Student: A phenylalanine stands out at this site on the Variovorax quinol monooxygenase YgiN, with two isoleucines of the starting minibinder resting against it.

Target: MKRMIRYRLKADCVAENERLAAAVYEELRRVRPAGLRYATFRLDDGVSFVHLVSYEENTATDTLTSLASFKAFTAGVRDRCEDPPVTTELKEIGSYGFFDR

Starting binder: SKEEKLRREQEKLYKEQRKKFEKLFNKYKGFDPKLLEKMFNDAADQVNIKMMIDGISYEKAEKLMDQYLKEIEEIAKAS

Predicted complex (target, then binder):
Amino acid sequence: MKRMIRYRLKADCVAENERLAAAVYEELRRVRPAGLRYATFRLDDGVSFVHLVSYEENTATDTLTSLASFKAFTAGVRDRCEDPPVTTELKEIGSYGFFDR
Amino acid sequence: SKEEKLRREQEKLYKEQRKKFEKLFNKYKGFDPKLLEKMFNDAADQVNIKMMIDGISYEKAEKLMDQYLKEIEEIAKAS
Repeated sequence: MKRMIRYRLKADCVAENERLAAAVYEELRRVRPAGLRYATFRLDDGVSFVHLVSYEENTATDTLTSLASFKAFTAGVRDRCEDPPVTTELKEIGSYGFFDR
Repeated sequence: SKEEKLRREQEKLYKEQRKKFEKLFNKYKGFDPKLLEKMFNDAADQVNIKMMIDGISYEKAEKLMDQYLKEIEEIAKAS
């Protein structure tokens, strides 16, 4: 499974969103859940964000969303947004340095 | 498109669960109306993200929201 999530924040919410996201990565480095690949990018407009999420085969479907830090990150996310989160399913057609196959 | 279907399902779920929440809100608003609103919207945000990432069905998302509403009611009762 590979998905992209995109949203655009209210300008005064960027610092809080980045702080909450940083807590997710701190938990991920500590817990090191198997089979999850996750990345977060801020776009050049300074307020739009893209998250990539991928699960290897046999990864529990709630691996990311069950993390306490991720629940804290998603709480109130719509109130932080000018454009709320949308998701797109990705079909991998190639990978180098990410999903090596 | 799958994205449009998901957005419509999320909007439908929110509207339906909002009606259930309003009954709870009217019964317990003397407790803390701002806290009740926050608990509901945080739960709705979490379930929307599970629909996006975990790929849970509308029916499973509805059951999760029903569970969150019960938890919110128990907190309000205990006050």

What lies around that ring?

Tutor: That is target F70, on a helical stretch that faces the binder alongside several strand residues. The binder's second helix makes most of the contacts. All structures and binding changes here are a computer model's predictions, and none is an observation. Each round swaps binder residues in the reference, the best design so far.

Student: The first round is I53V+D54A. Binder I53 touches target I5, T65 and F70, while D54 lies against target T61, D62 and T65, hydrogen-bonding to T65. What happens?

Tutor: The pair is predicted to bind worse. Valine no longer reaches I5, and alanine makes only a backbone hydrogen bond to T61. Both side chains shrink, so either could be responsible.

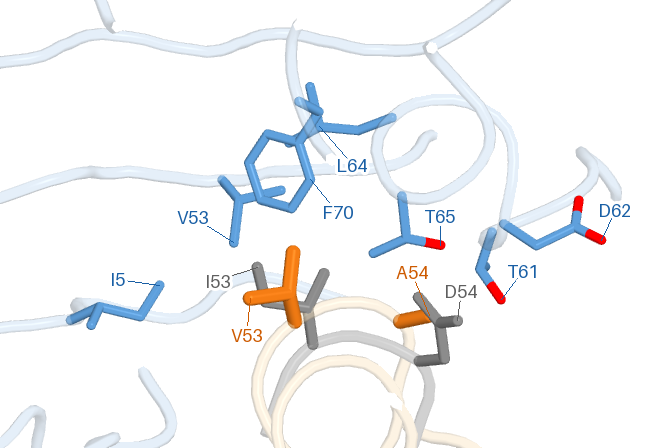
I53V+D54A near target I5, T61, D62, T65 and F70, with old side chains gray, new ones orange and target residues blue. Dashes in these pictures mark polar contacts in a single prediction; some don't hold up in repeat predictions, and the text doesn't count them.

Student: What about E3S, where the glutamate rests on target T88 and hydrogen-bonds to it?

Tutor: It is inferior by the score. Serine bonds to the backbone of target T87 instead, and is probably too short to keep the hold on T88.

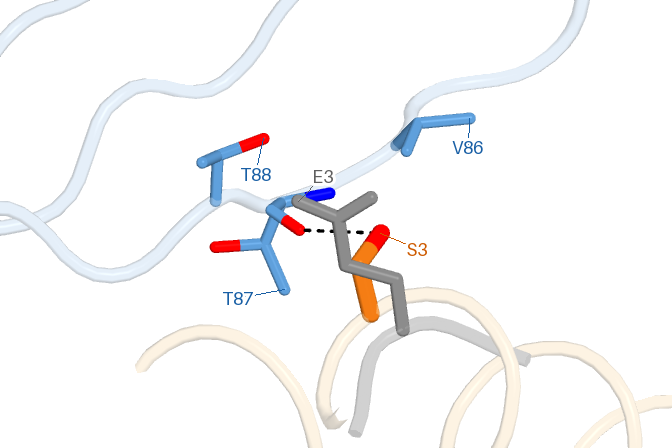
E3S beside target V86, T87 and T88.

Student: Binder M52 lies against target P85, V86 and T87, and its backbone bonds to target R3. How does M52Q fare?

Tutor: It is predicted to be severely damaging, with no reliable bound arrangement. Glutamine is similar in length but polar, which suggests this patch wants a greasy side chain.

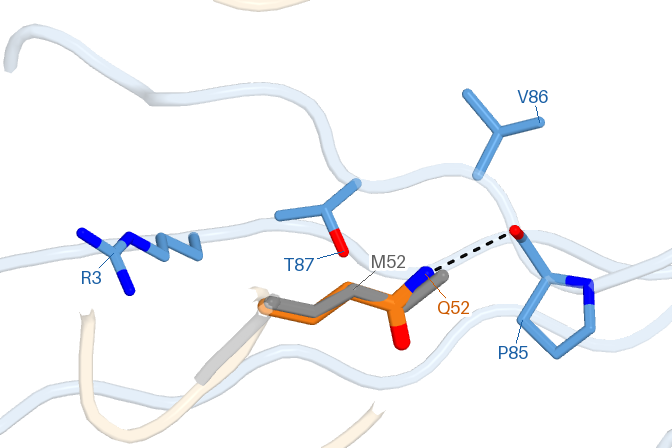
M52Q with target R3, P85, V86 and T87.

Student: K60E changes a third-helix lysine that has no lasting target contact. Does it matter?

Tutor: It is predicted to bind better and becomes the reference. The glutamate makes no lasting contact either, so the gain is unexplained, though overall charge might contribute.

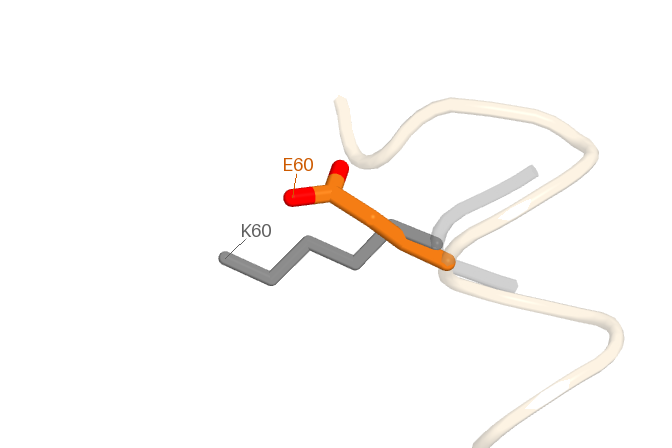
K60E, with no target residue near enough to draw.

Student: And D54H? In this reference, the aspartate touches target D62 and hydrogen-bonds to T65.

Tutor: Predicted binding is far worse, and the model cannot place the binder with confidence. The ring may fit poorly where the compact aspartate meets T65.

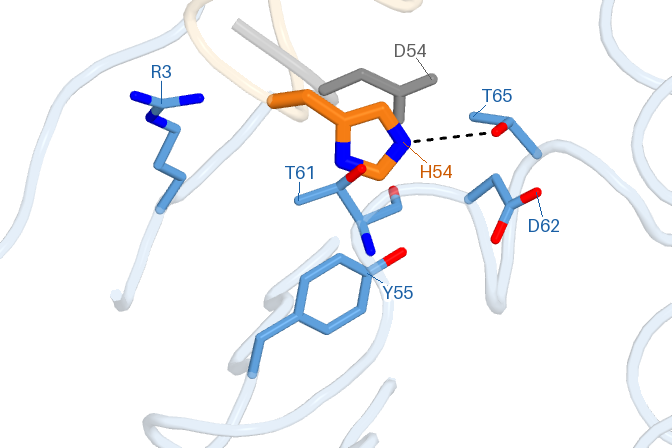
D54H among target R3, Y55, T61, D62 and T65.

Student: D45Q+D54G changes that aspartate along with binder D45, which hydrogen-bonds to the backbone of target G76 and V77 and forms a salt bridge with target R78. The result?

Tutor: The pair is greatly inferior by the score and yields no trustworthy complex. Glutamine cannot make the salt bridge and glycine may loosen the helix, but their effects cannot be separated.

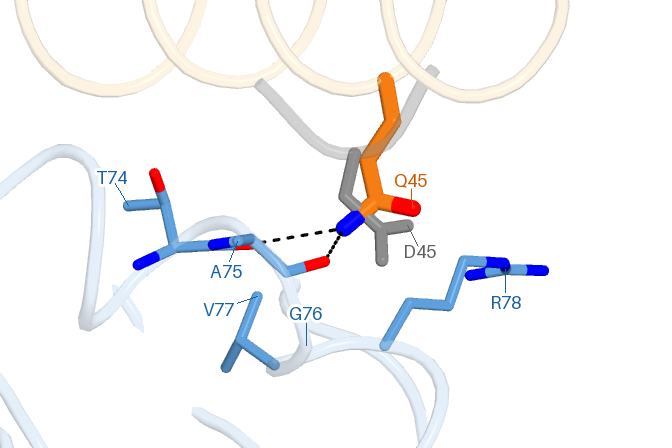
D45Q beside target G76, V77 and R78.

Student: In N26K+P33A, neither original residue has a steady contact with the target. What is predicted?

Tutor: The swaps are predicted to be tolerated, with little change, so the reference stays. The new residues also remain off the interface, which probably explains it.

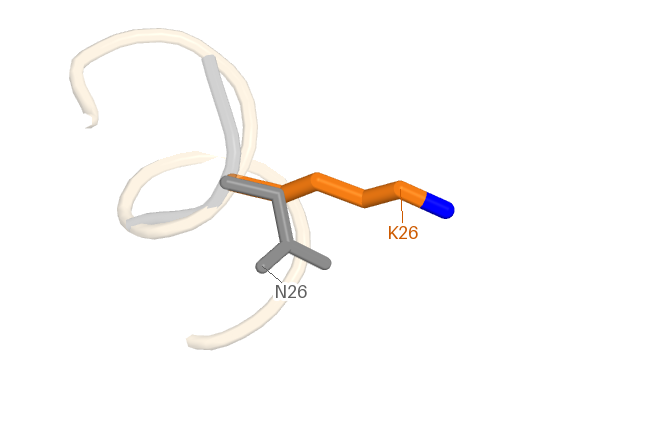
N26K, with no target residue within drawing range.

Student: D45E keeps the charge of the residue that holds the target's G76 and V77 backbone and its R78. How does that go?

Tutor: It is predicted to bind much worse. The salt bridge to R78 survives, but both backbone hydrogen bonds vanish. One extra carbon seems to push the carboxylate out of position, so charge alone is not enough.

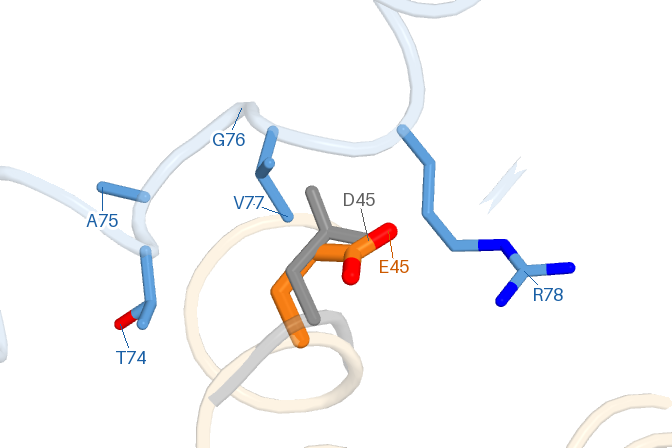
D45E next to target G76, V77 and R78.

Student: What does E3K do to the glutamate's partnership with target T88?

Tutor: The swap is predicted to be damaging. Lysine still touches T88 and hydrogen-bonds to it, so the contacts do not explain the loss. Since serine also falls short, the negative charge may matter.

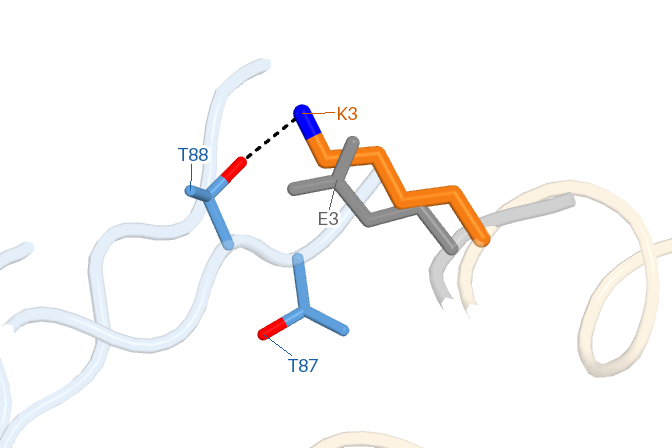
E3K with target T87 and T88.

Student: Binder I49 sits on target F70 and T74. What comes of I49W?

Tutor: It is superior by the score, and the reference now carries it with K60E. Tryptophan keeps both contacts and adds target I5, Y7, F73, V77 and P85. Its broad double ring appears to fill a hydrophobic pocket that isoleucine only partly occupies.

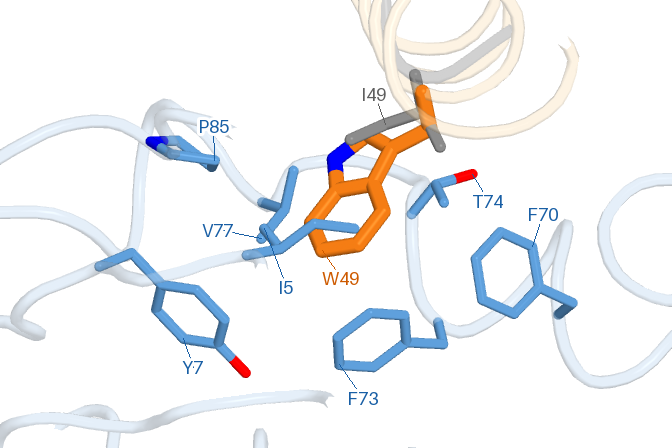
I49W amid target I5, Y7, F70, F73, T74, V77 and P85.

Student: W49Y+D54R replaces that pocket residue and the aspartate bonded to target T65. How does it compare?

Tutor: The pair is predicted to bind far worse. Tyrosine misses target I5 and Y7, while arginine stays against target T61, D62 and T65 without the hydrogen bond. Either loss could contribute.

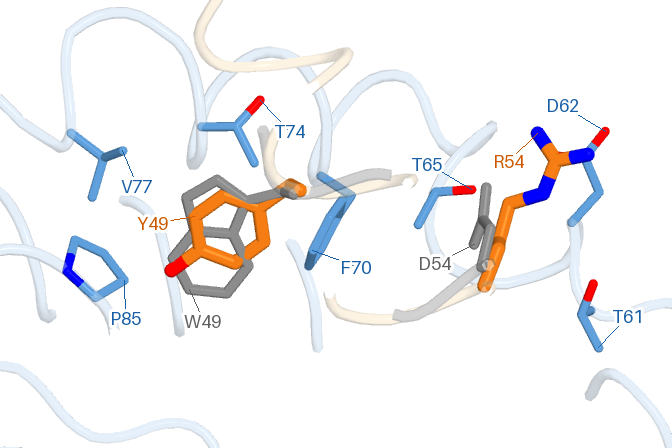
W49Y+D54R with target T61, D62, T65, F70, T74, V77 and P85.

Student: Binder Y14, on the first helix, has no persistent target contact in this reference. What about Y14K?

Tutor: It is predicted to be heavily damaging. Lysine has no such contact either, yet binder D45 loses its bonds to the backbone of target G76 and V77. Perhaps the tyrosine braces the binder's helices and so keeps D45 in position.

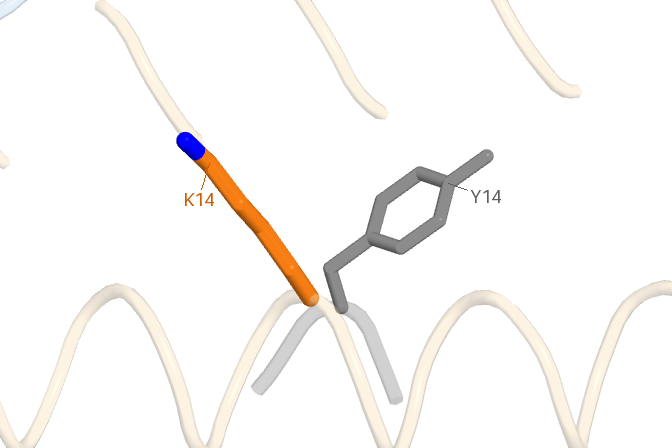
Y14K, with the old binder overlaid on the new pose and no target residue close enough to show.

Student: M52E puts an acid where methionine meets target P85, V86 and T87. What follows?

Tutor: By the score, it is far inferior. Glutamate keeps the backbone bond to target R3 and gains a hydrogen bond to T87, but leaves P85 and V86. As with glutamine, a polar tip seems a poor substitute for nonpolar packing.

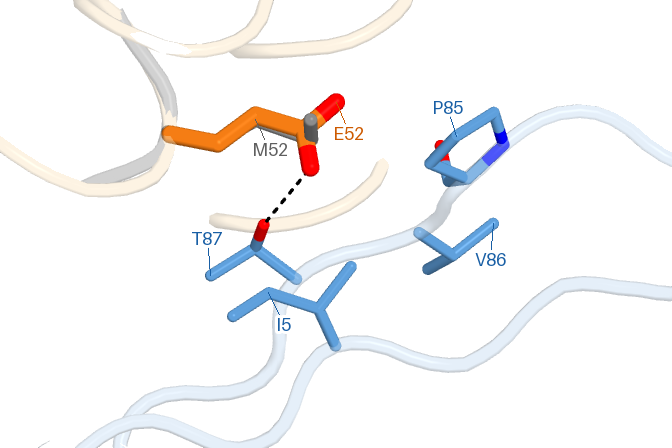
M52E near target I5, P85, V86 and T87.

Student: Next is R18Y+Q46Y. Binder R18 has no regular target partner, and Q46 touches target K71. The verdict?

Tutor: The pair is predicted to be advantageous, and both swaps enter the reference. Binder Y46 lies against target T65 and K71 and hydrogen-bonds to the T65 backbone, while binder Y68 also comes to touch K71. Y18 makes no steady contact. Y46 offers the more visible explanation, but neither swap is tested alone.

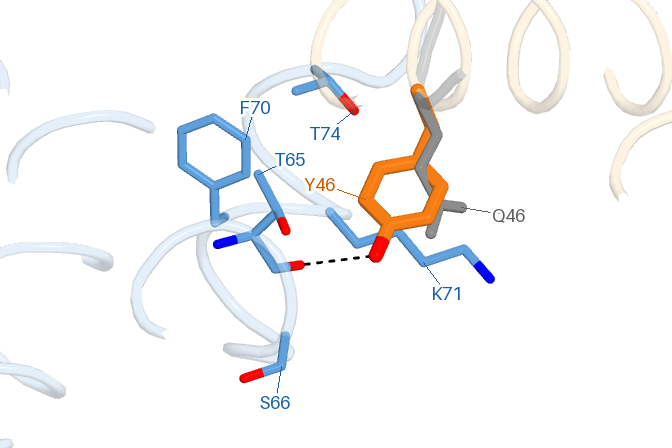
Q46Y beside target T65, S66, F70, K71 and T74.

Student: How about P33A+S79N, at two positions without stable target contacts?

Tutor: Predicted binding is essentially unchanged, and the swaps are not kept. Neither new residue engages the target, so these positions seem to have little influence.

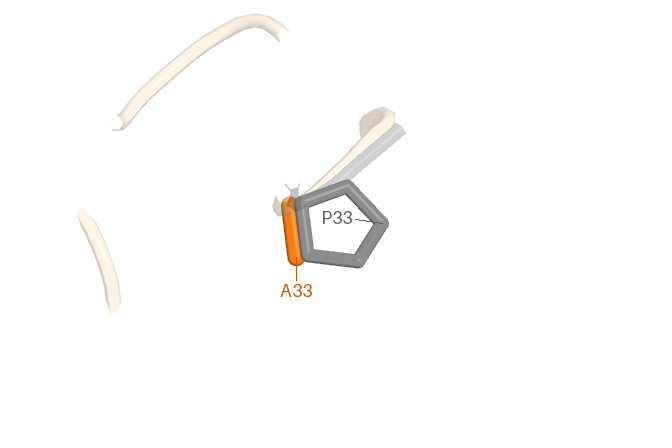
P33A, with no target residue nearby to draw.

Student: For M52I+D54E, the methionine now touches target P85 and T87, and the aspartate meets target T61, D62 and T65. What happens?

Tutor: The pair is predicted to bind worse. Isoleucine trades P85 for target I5. Glutamate keeps the aspartate's contacts, but binder K50 loses its hydrogen bond to T65 and binder I53 leaves I5. The altered shapes may unsettle their neighbours, though neither swap can be singled out.

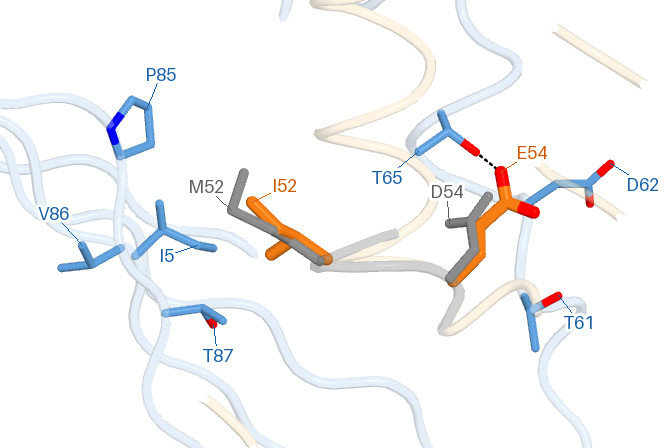
M52I+D54E with target I5, T61, D62, T65, P85 and T87.

Student: And W49D, where the tryptophan spans the target pocket from I5 and Y7 to F70 and F73?

Tutor: That is predicted to be very damaging. Aspartate touches only target F70 and T74, hydrogen-bonding to the latter. It probably leaves the pocket largely empty while placing a charge in oily surroundings.

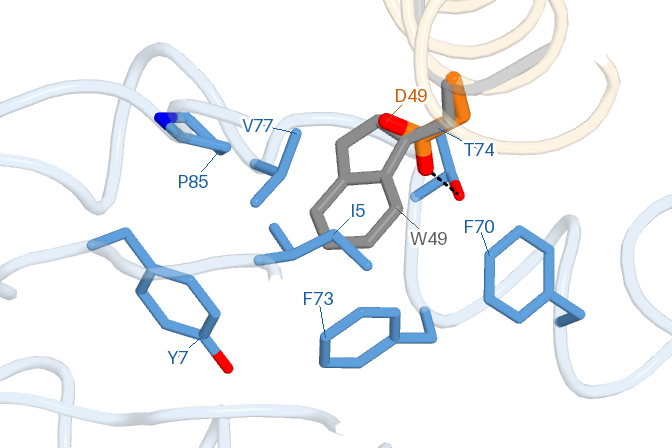
W49D among target I5, Y7, F70, F73, T74, V77 and P85.

Student: In K12E+A44M, binder K12 makes no sustained target contact and A44 only grazes target R78. Any effect?

Tutor: The two are predicted to be tolerated without a clear gain, so the reference stands. E12 remains off the interface, and methionine just brushes R78, apparently adding little useful packing.

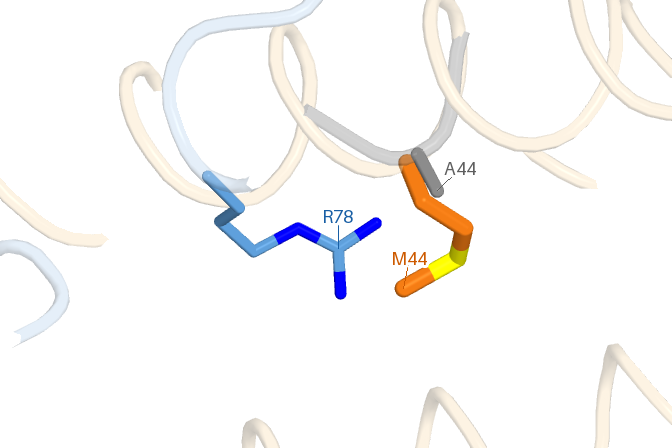
A44M beside target R78.

Student: Which design is best overall?

Tutor: The one carrying R18Y+Q46Y+I49W+K60E. It is predicted to bind far better than the start, with a confidently modelled interface.

Final binder: SKEEKLRREQEKLYKEQYKKFEKLFNKYKGFDPKLLEKMFNDAADYVNWKMMIDGISYEEAEKLMDQYLKEIEEIAKAS

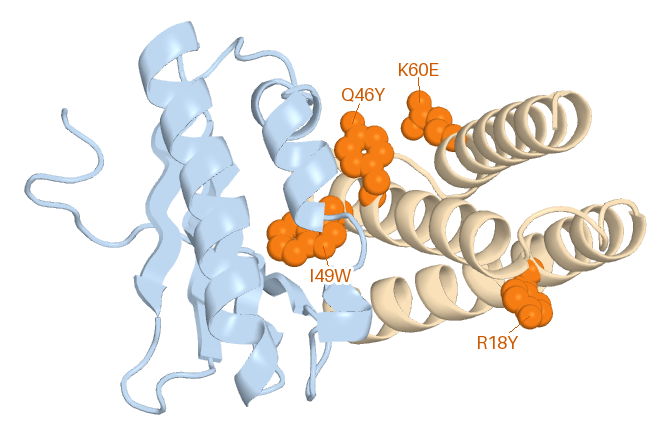
The final complex, with the target pale blue, the binder pale orange and side chains that differ from the start as orange spheres.

Student: So what does this target want from a binder?

Tutor: The predictions favor a helix with a large aromatic residue, tryptophan among those tried, at binder position 49, filling the target pocket around F70. Beside it, they favor nonpolar M52 on target P85 and T87, and retaining I53 against target I5 and F70. Short acids flank this core: binder D45 holds the target's G76 and V77 backbone and R78, and binder D54 bonds to target T65.

They also favor binder E3 at target T88, Y46 against target T65 and K71 (introduced together with Y18), and E60 away from the interface. Binder Y14, which touches target R78 in the final complex, is worth keeping too. The changes to avoid are polar side chains at binder position 52, a small acid at 49, a longer acid at 45, histidine at 54, lysine at 14, and serine or lysine at 3.